Scientist: A methionine on a helix is the only sulfur-bearing residue at this site, which spans helices and strands of a plasmid stabilization system protein from Deinococci.

The target sequence is: MAYTLAISKRVGKDMAGLPKEARERIIEKLKELANEPFAPGTIKLKGEASYRVRVGDYRIVFDVDTKTQTITVLAVGDRKDIYKR

The starting nanobody is: QVQLQESGGGLVAAGGSLRLSCAASGNTFSGLVVGWYRQAPGKERELVASISSGGSTNYADSVKGRFTISRDNAKNTVYLAMASLKPEDTAVYYCAASINILDDGGAMTSPFVIYWGQGTQVTVSS

How are its mutants judged?

Colleague: Each is made from, and compared with, the best design so far. All structures and outcomes come from computation, not from experiment. Replacements are always in the nanobody, numbered sequentially rather than by an antibody scheme.

Scientist: What does P111G do in the CDR3 loop?

Colleague: Predicted binding is about the same. Glycine frees a backbone that proline restrains, but neither the starting design nor this mutant can be placed reliably on the target, so there are no contacts to compare. P111 stays.

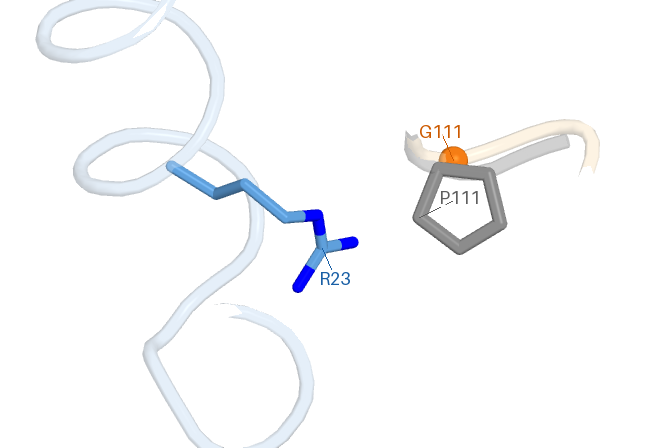
P111G with target R23; close-ups show the old side chain in gray, the new one in orange and target residues in blue. Throughout, dashed lines are the polar contacts of just the one model drawn; the description keeps to bonds found in a majority of the models.

Scientist: And I99Y, L102P and D104E together, all in CDR3?

Colleague: That mutant scores below the starting design and is dropped. Its placement is also uncertain, so contacts cannot say whether the bulky tyrosine, the rigid proline or the longer acid is responsible.

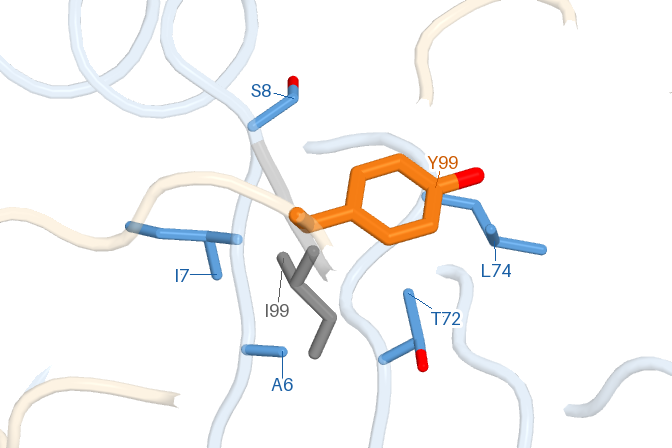
I99Y with target A6, I7, S8, T72 and L74.

Scientist: What about D103T, D104E and Y115V in the same loop?

Colleague: The modelled interface improves greatly, and this becomes the best design so far. The nanobody now takes up a well-defined position, yet none of the new residues touches the target consistently. Their contacts don't explain the gain, and this mutant alone cannot apportion the credit.

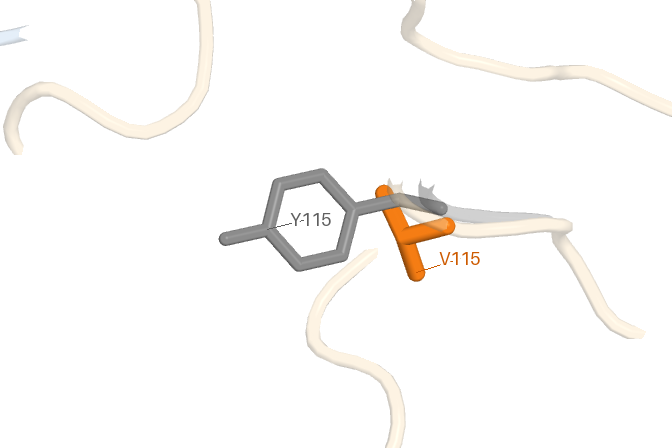
Y115V, with no target residue near enough to draw.

Scientist: Suppose V115Y alone puts the tyrosine back.

Colleague: It is predicted to bind much more weakly, so valine stays. Tyrosine hydrogen-bonds to E28 and K31 on a target helix, whereas valine has no lasting contact. Added hydrogen bonds therefore need not make a better interface. Perhaps accommodating the large ring keeps the rest of the loop from seating well.

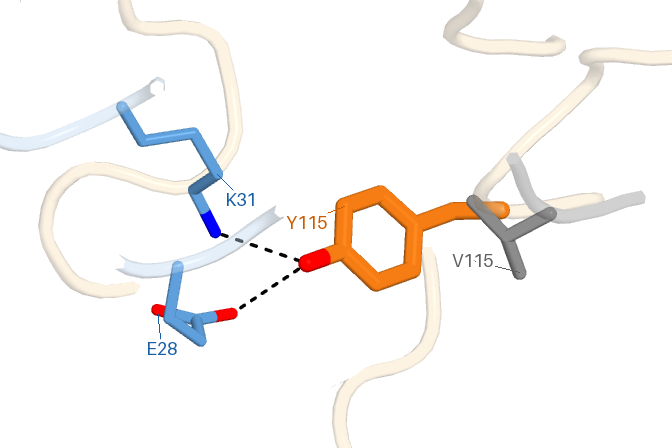
V115Y with target E28 and K31.

Scientist: How does I114F fare next door?

Colleague: It is predicted to be very damaging, and I114 is kept. Both side chains rest against I27 on that target helix. Since the partner is unchanged, I suspect shape: a flat, larger ring may fit there less well than branched isoleucine.

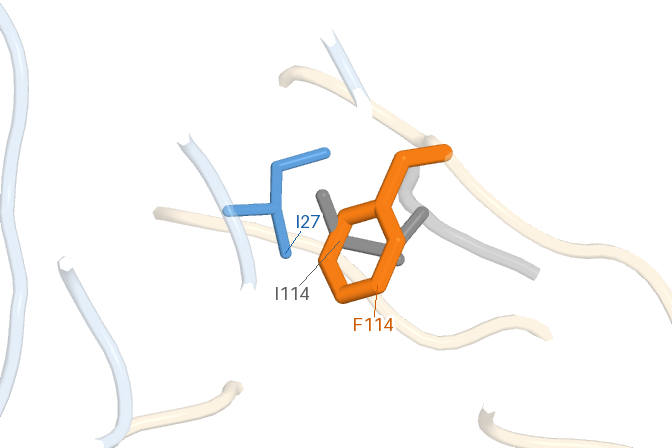
I114F with target I27.

Scientist: What happens with S30I in CDR1 and S53T in CDR2?

Colleague: The pair is predicted to strengthen binding, and both are carried forward. Binder S30 grazes target L5, K31, A34 and N35; isoleucine stays just as peripheral, with A2 in place of L5. At binder position 53, packing shifts from target T4 to A2. Both replacements add nonpolar surface, which may suit these alanine-bearing edges, but their effects can't be separated.

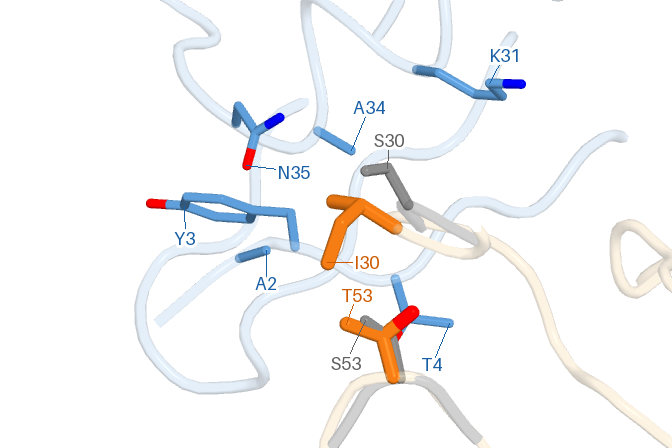
S30I and S53T with target A2, Y3, T4, K31, A34 and N35.

Scientist: And I101L with I114L, back in CDR3?

Colleague: This mutant scores far below the best design so far and is set aside. Binder I101 lies against target I7 and K9, while leucine keeps only I7. Binder L114 still meets target I27, and binder I30 and N100 gain packing against target A34 and A6, respectively. Leucine is the same size as isoleucine but branches farther from the backbone, so exact shape seems to matter at one or both positions.

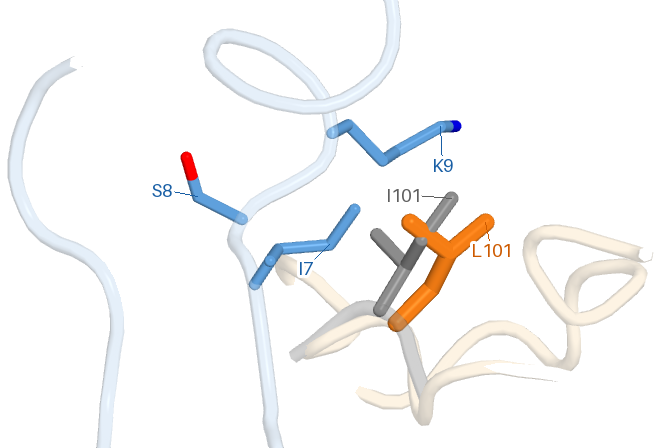
I101L with target I7, S8 and K9.

Scientist: What comes of T53V in CDR2 with L102F and F112Q in CDR3?

Colleague: The modelled interface deteriorates, so none is kept. Binder V53 meets target T4 instead of A2. Binder F102 retains leucine's backbone hydrogen bond to target I7 and extends its packing from A6 to I7, S8 and T72. But binder F112 covers target I7, G12, M15 and A16, and glutamine holds on to none of them. Elsewhere, target K31 trades binder L32 for N27 and I30, and binder I99 loses target A6. Uncovering the nonpolar patch around the methionine is a plausible cause, though not an isolated one.

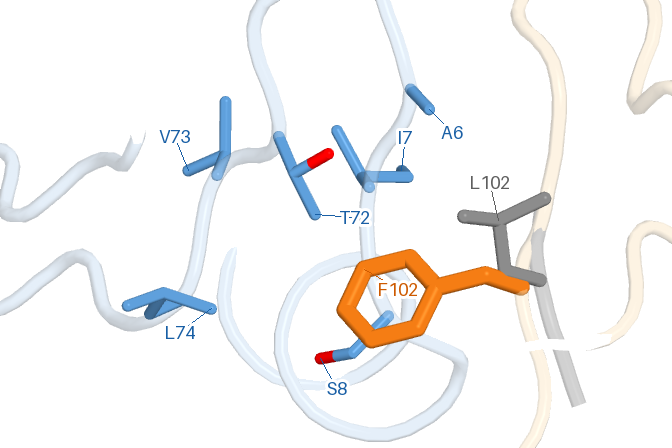
L102F with target A6, I7, S8, T72, V73 and L74.

Scientist: What does E104D do in CDR3?

Colleague: It is predicted to be tolerated, with no real change, and E104 stays. Neither acid has a stable partner on the target, which may be why length matters little. Binder I30 picks up packing against target N35, without evident benefit.

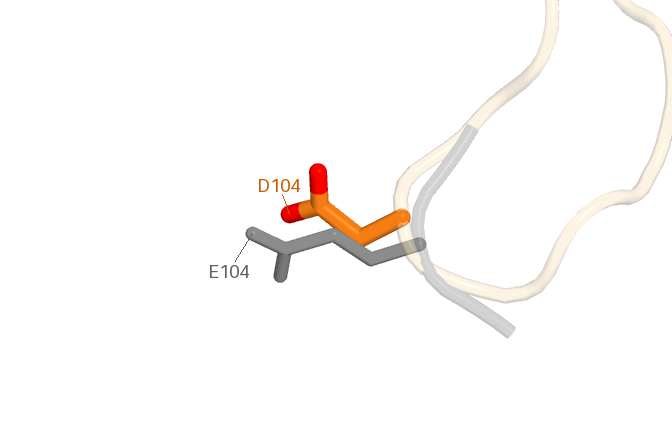
E104D, with no target residue near enough to draw.

Scientist: How about T53Y in CDR2 with I101W in CDR3?

Colleague: Together they are predicted to weaken binding sharply and are discarded. Binder Y53 still meets target A2, and W101 adds target S8 and G12 to isoleucine's I7 and K9. Meanwhile, binder L102 shifts from target A6 to T72, binder F112 loses target A16, and binder L32 loses target K31. The larger rings may be making room for themselves at their neighbours' expense.

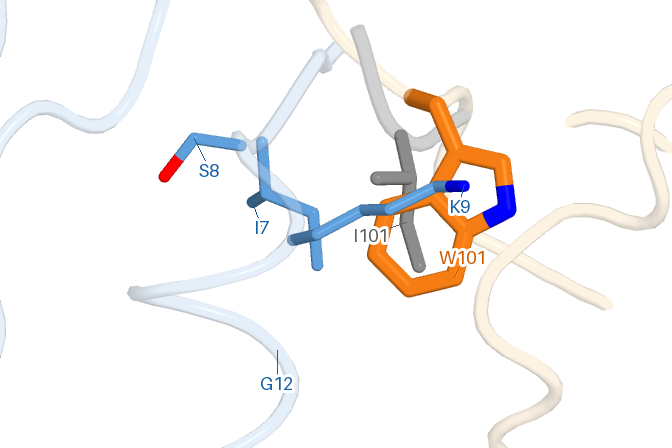
I101W with target I7, S8, K9 and G12.

Scientist: And L102R with I114N, both in CDR3?

Colleague: The mutant is predicted to bind far more weakly and is not kept. Binder L102 packs against target A6 and bonds through its backbone to I7, while binder I114 covers target I27. With arginine and asparagine, no dependable arrangement emerges. Charged or polar groups probably suit those nonpolar partners poorly, since burying them means giving up water.

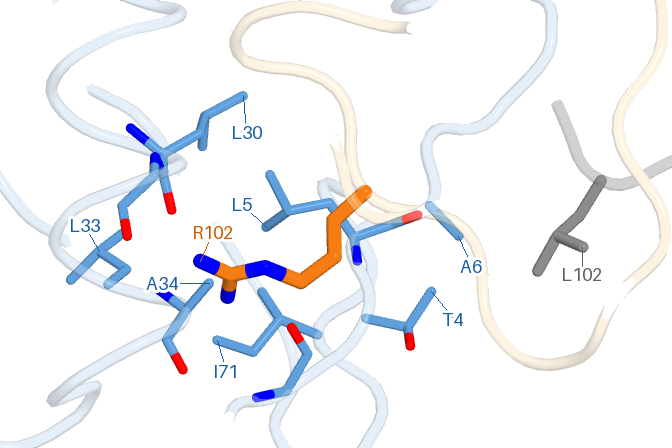
L102R overlaid on the earlier design's pose, with target residues including T4, L5, A6, L30 and K31.

Scientist: What does V115Y do now that the binder has I30 and T53?

Colleague: Again it scores far below the best design so far, so V115 remains. Tyrosine leans on target K31, where valine makes no steady contact, and binder L32 loses its own packing against that lysine. This fits the idea that the ring disturbs how the surrounding residues sit.

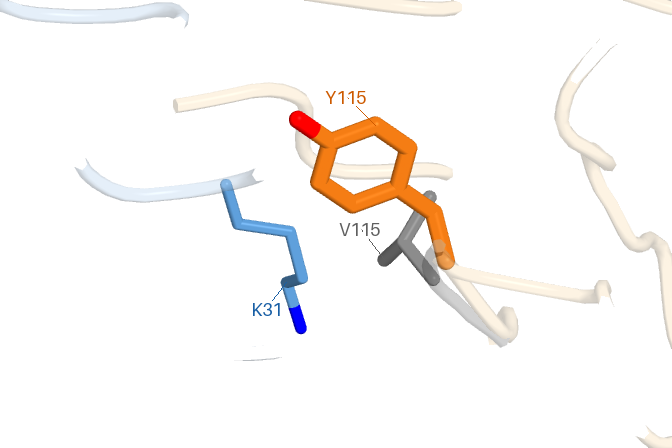
V115Y with target K31.

Scientist: What about T28Y and I30V in CDR1, plus I114N in CDR3?

Colleague: The combination is predicted to be highly damaging and is dropped. Binder T28 only brushes target K31, and binder I30 is similarly marginal, whereas I114 packs against target I27. The mutant has no reliable placement, so its contacts are unknown. Both mutants carrying I114N behave this way, which casts suspicion on asparagine, but it never appears alone.

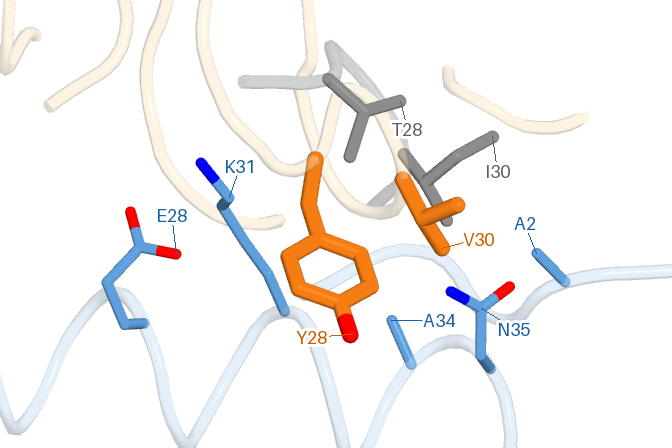
I30V and T28Y overlaid on the earlier design's pose, with target A2, E28, K31, A34 and N35.

Scientist: And S52T and T53I in CDR2, with I99N in CDR3?

Colleague: The modelled interface deteriorates severely, and none is retained. Beforehand, binder S52 skims target T4, binder T53 meets target A2, and binder I99 lies along the target strand at L5, A6 and I7. Afterwards, the nanobody's position is uncertain. A polar amide facing that nonpolar stretch is my main suspect, though the CDR2 replacements may contribute.

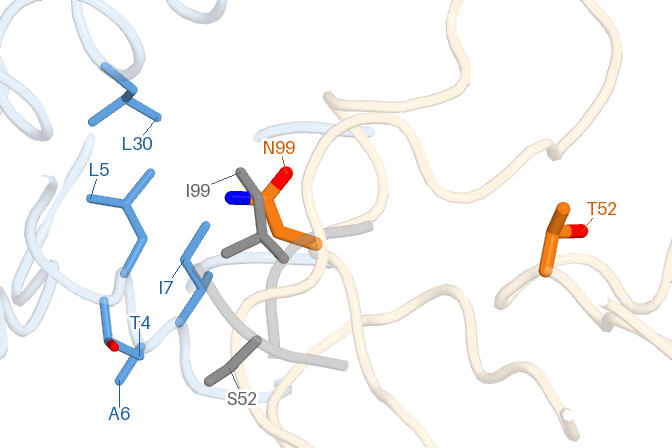
I99N and S52T with target T4, L5, A6, I7 and L30.

Scientist: How do I30N in CDR1 and F112T in CDR3 fare?

Colleague: They are predicted to weaken binding greatly, so I30 and F112 stay. Binder I30 makes only glancing contacts, but F112 spans target I7, G12, M15 and A16, and the mutant cannot be placed with confidence. Threonine is probably too small and polar to cover that patch. This echoes F112Q, although both come with other replacements.

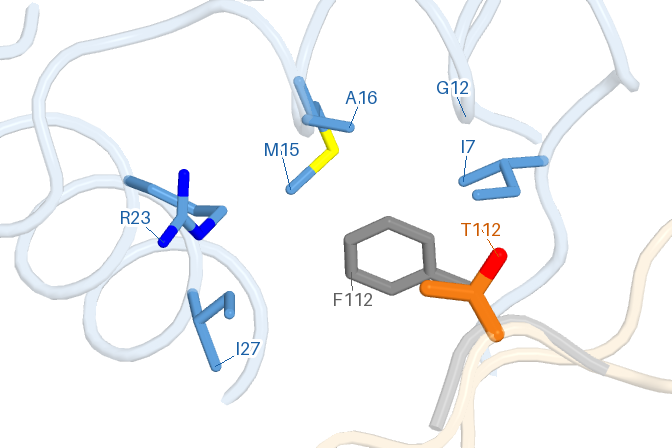
F112T with target I7, G12, M15, A16, R23 and I27.

Scientist: What does T103D do in CDR3?

Colleague: This mutant is predicted to bind more tightly and becomes the best design so far. Neither threonine nor the restored aspartate touches the target consistently, so contacts don't explain it. Aspartate might favor a useful loop shape. The result also suggests that D103T is not the source of the earlier large gain.

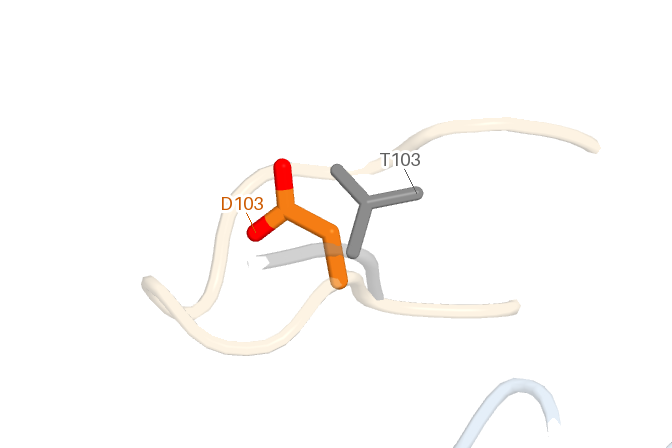
T103D, with no target residue near enough to draw.

Scientist: Which design is best overall?

Colleague: That one, which differs from the start by S30I, S53T, D104E and Y115V. It scores far above the starting nanobody, and its interface is predicted with confidence.

Its sequence is: QVQLQESGGGLVAAGGSLRLSCAASGNTFIGLVVGWYRQAPGKERELVASISTGGSTNYADSVKGRFTISRDNAKNTVYLAMASLKPEDTAVYYCAASINILDEGGAMTSPFVIVWGQGTQVTVSS

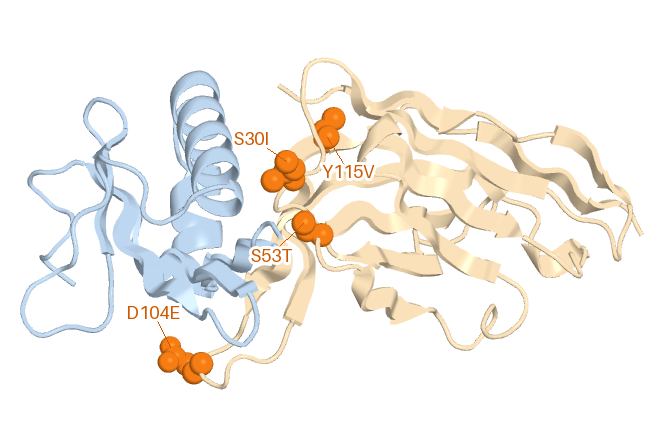
The final complex, with the target in pale blue, the binder in pale orange and side chains that differ from the start as orange spheres.

Scientist: So what does this target want from a binder?

Colleague: The predictions favor backbone pairing with its strand, surrounded by closely fitting nonpolar side chains. Binder G31 makes a backbone hydrogen bond with target L5, as binder N100 and L102 do with target I7. Along that strand, branched aliphatic residues appear to suit binder positions 99, 101 and 102. Binder F112 supplies a ring for the patch around target M15, and binder I114 fits target I27. Nearby, binder N27 hydrogen-bonds to target E28 and K31, while binder L32 packs against that lysine.

Around this core, the predictions favor valine over tyrosine at binder position 115, aspartate over threonine at 103, and I30 with T53 as a pair. Either acid serves at 104.

The clearest things to avoid in the binder are tyrosine at 115 and phenylalanine at 114, each predicted to be very damaging alone. Mutants with several replacements also argue, less directly, against polar side chains at 99, 102, 112 and 114, and against reshaping I101. Extra bulk is disfavored where it gains contacts of its own but costs the neighbouring residues theirs.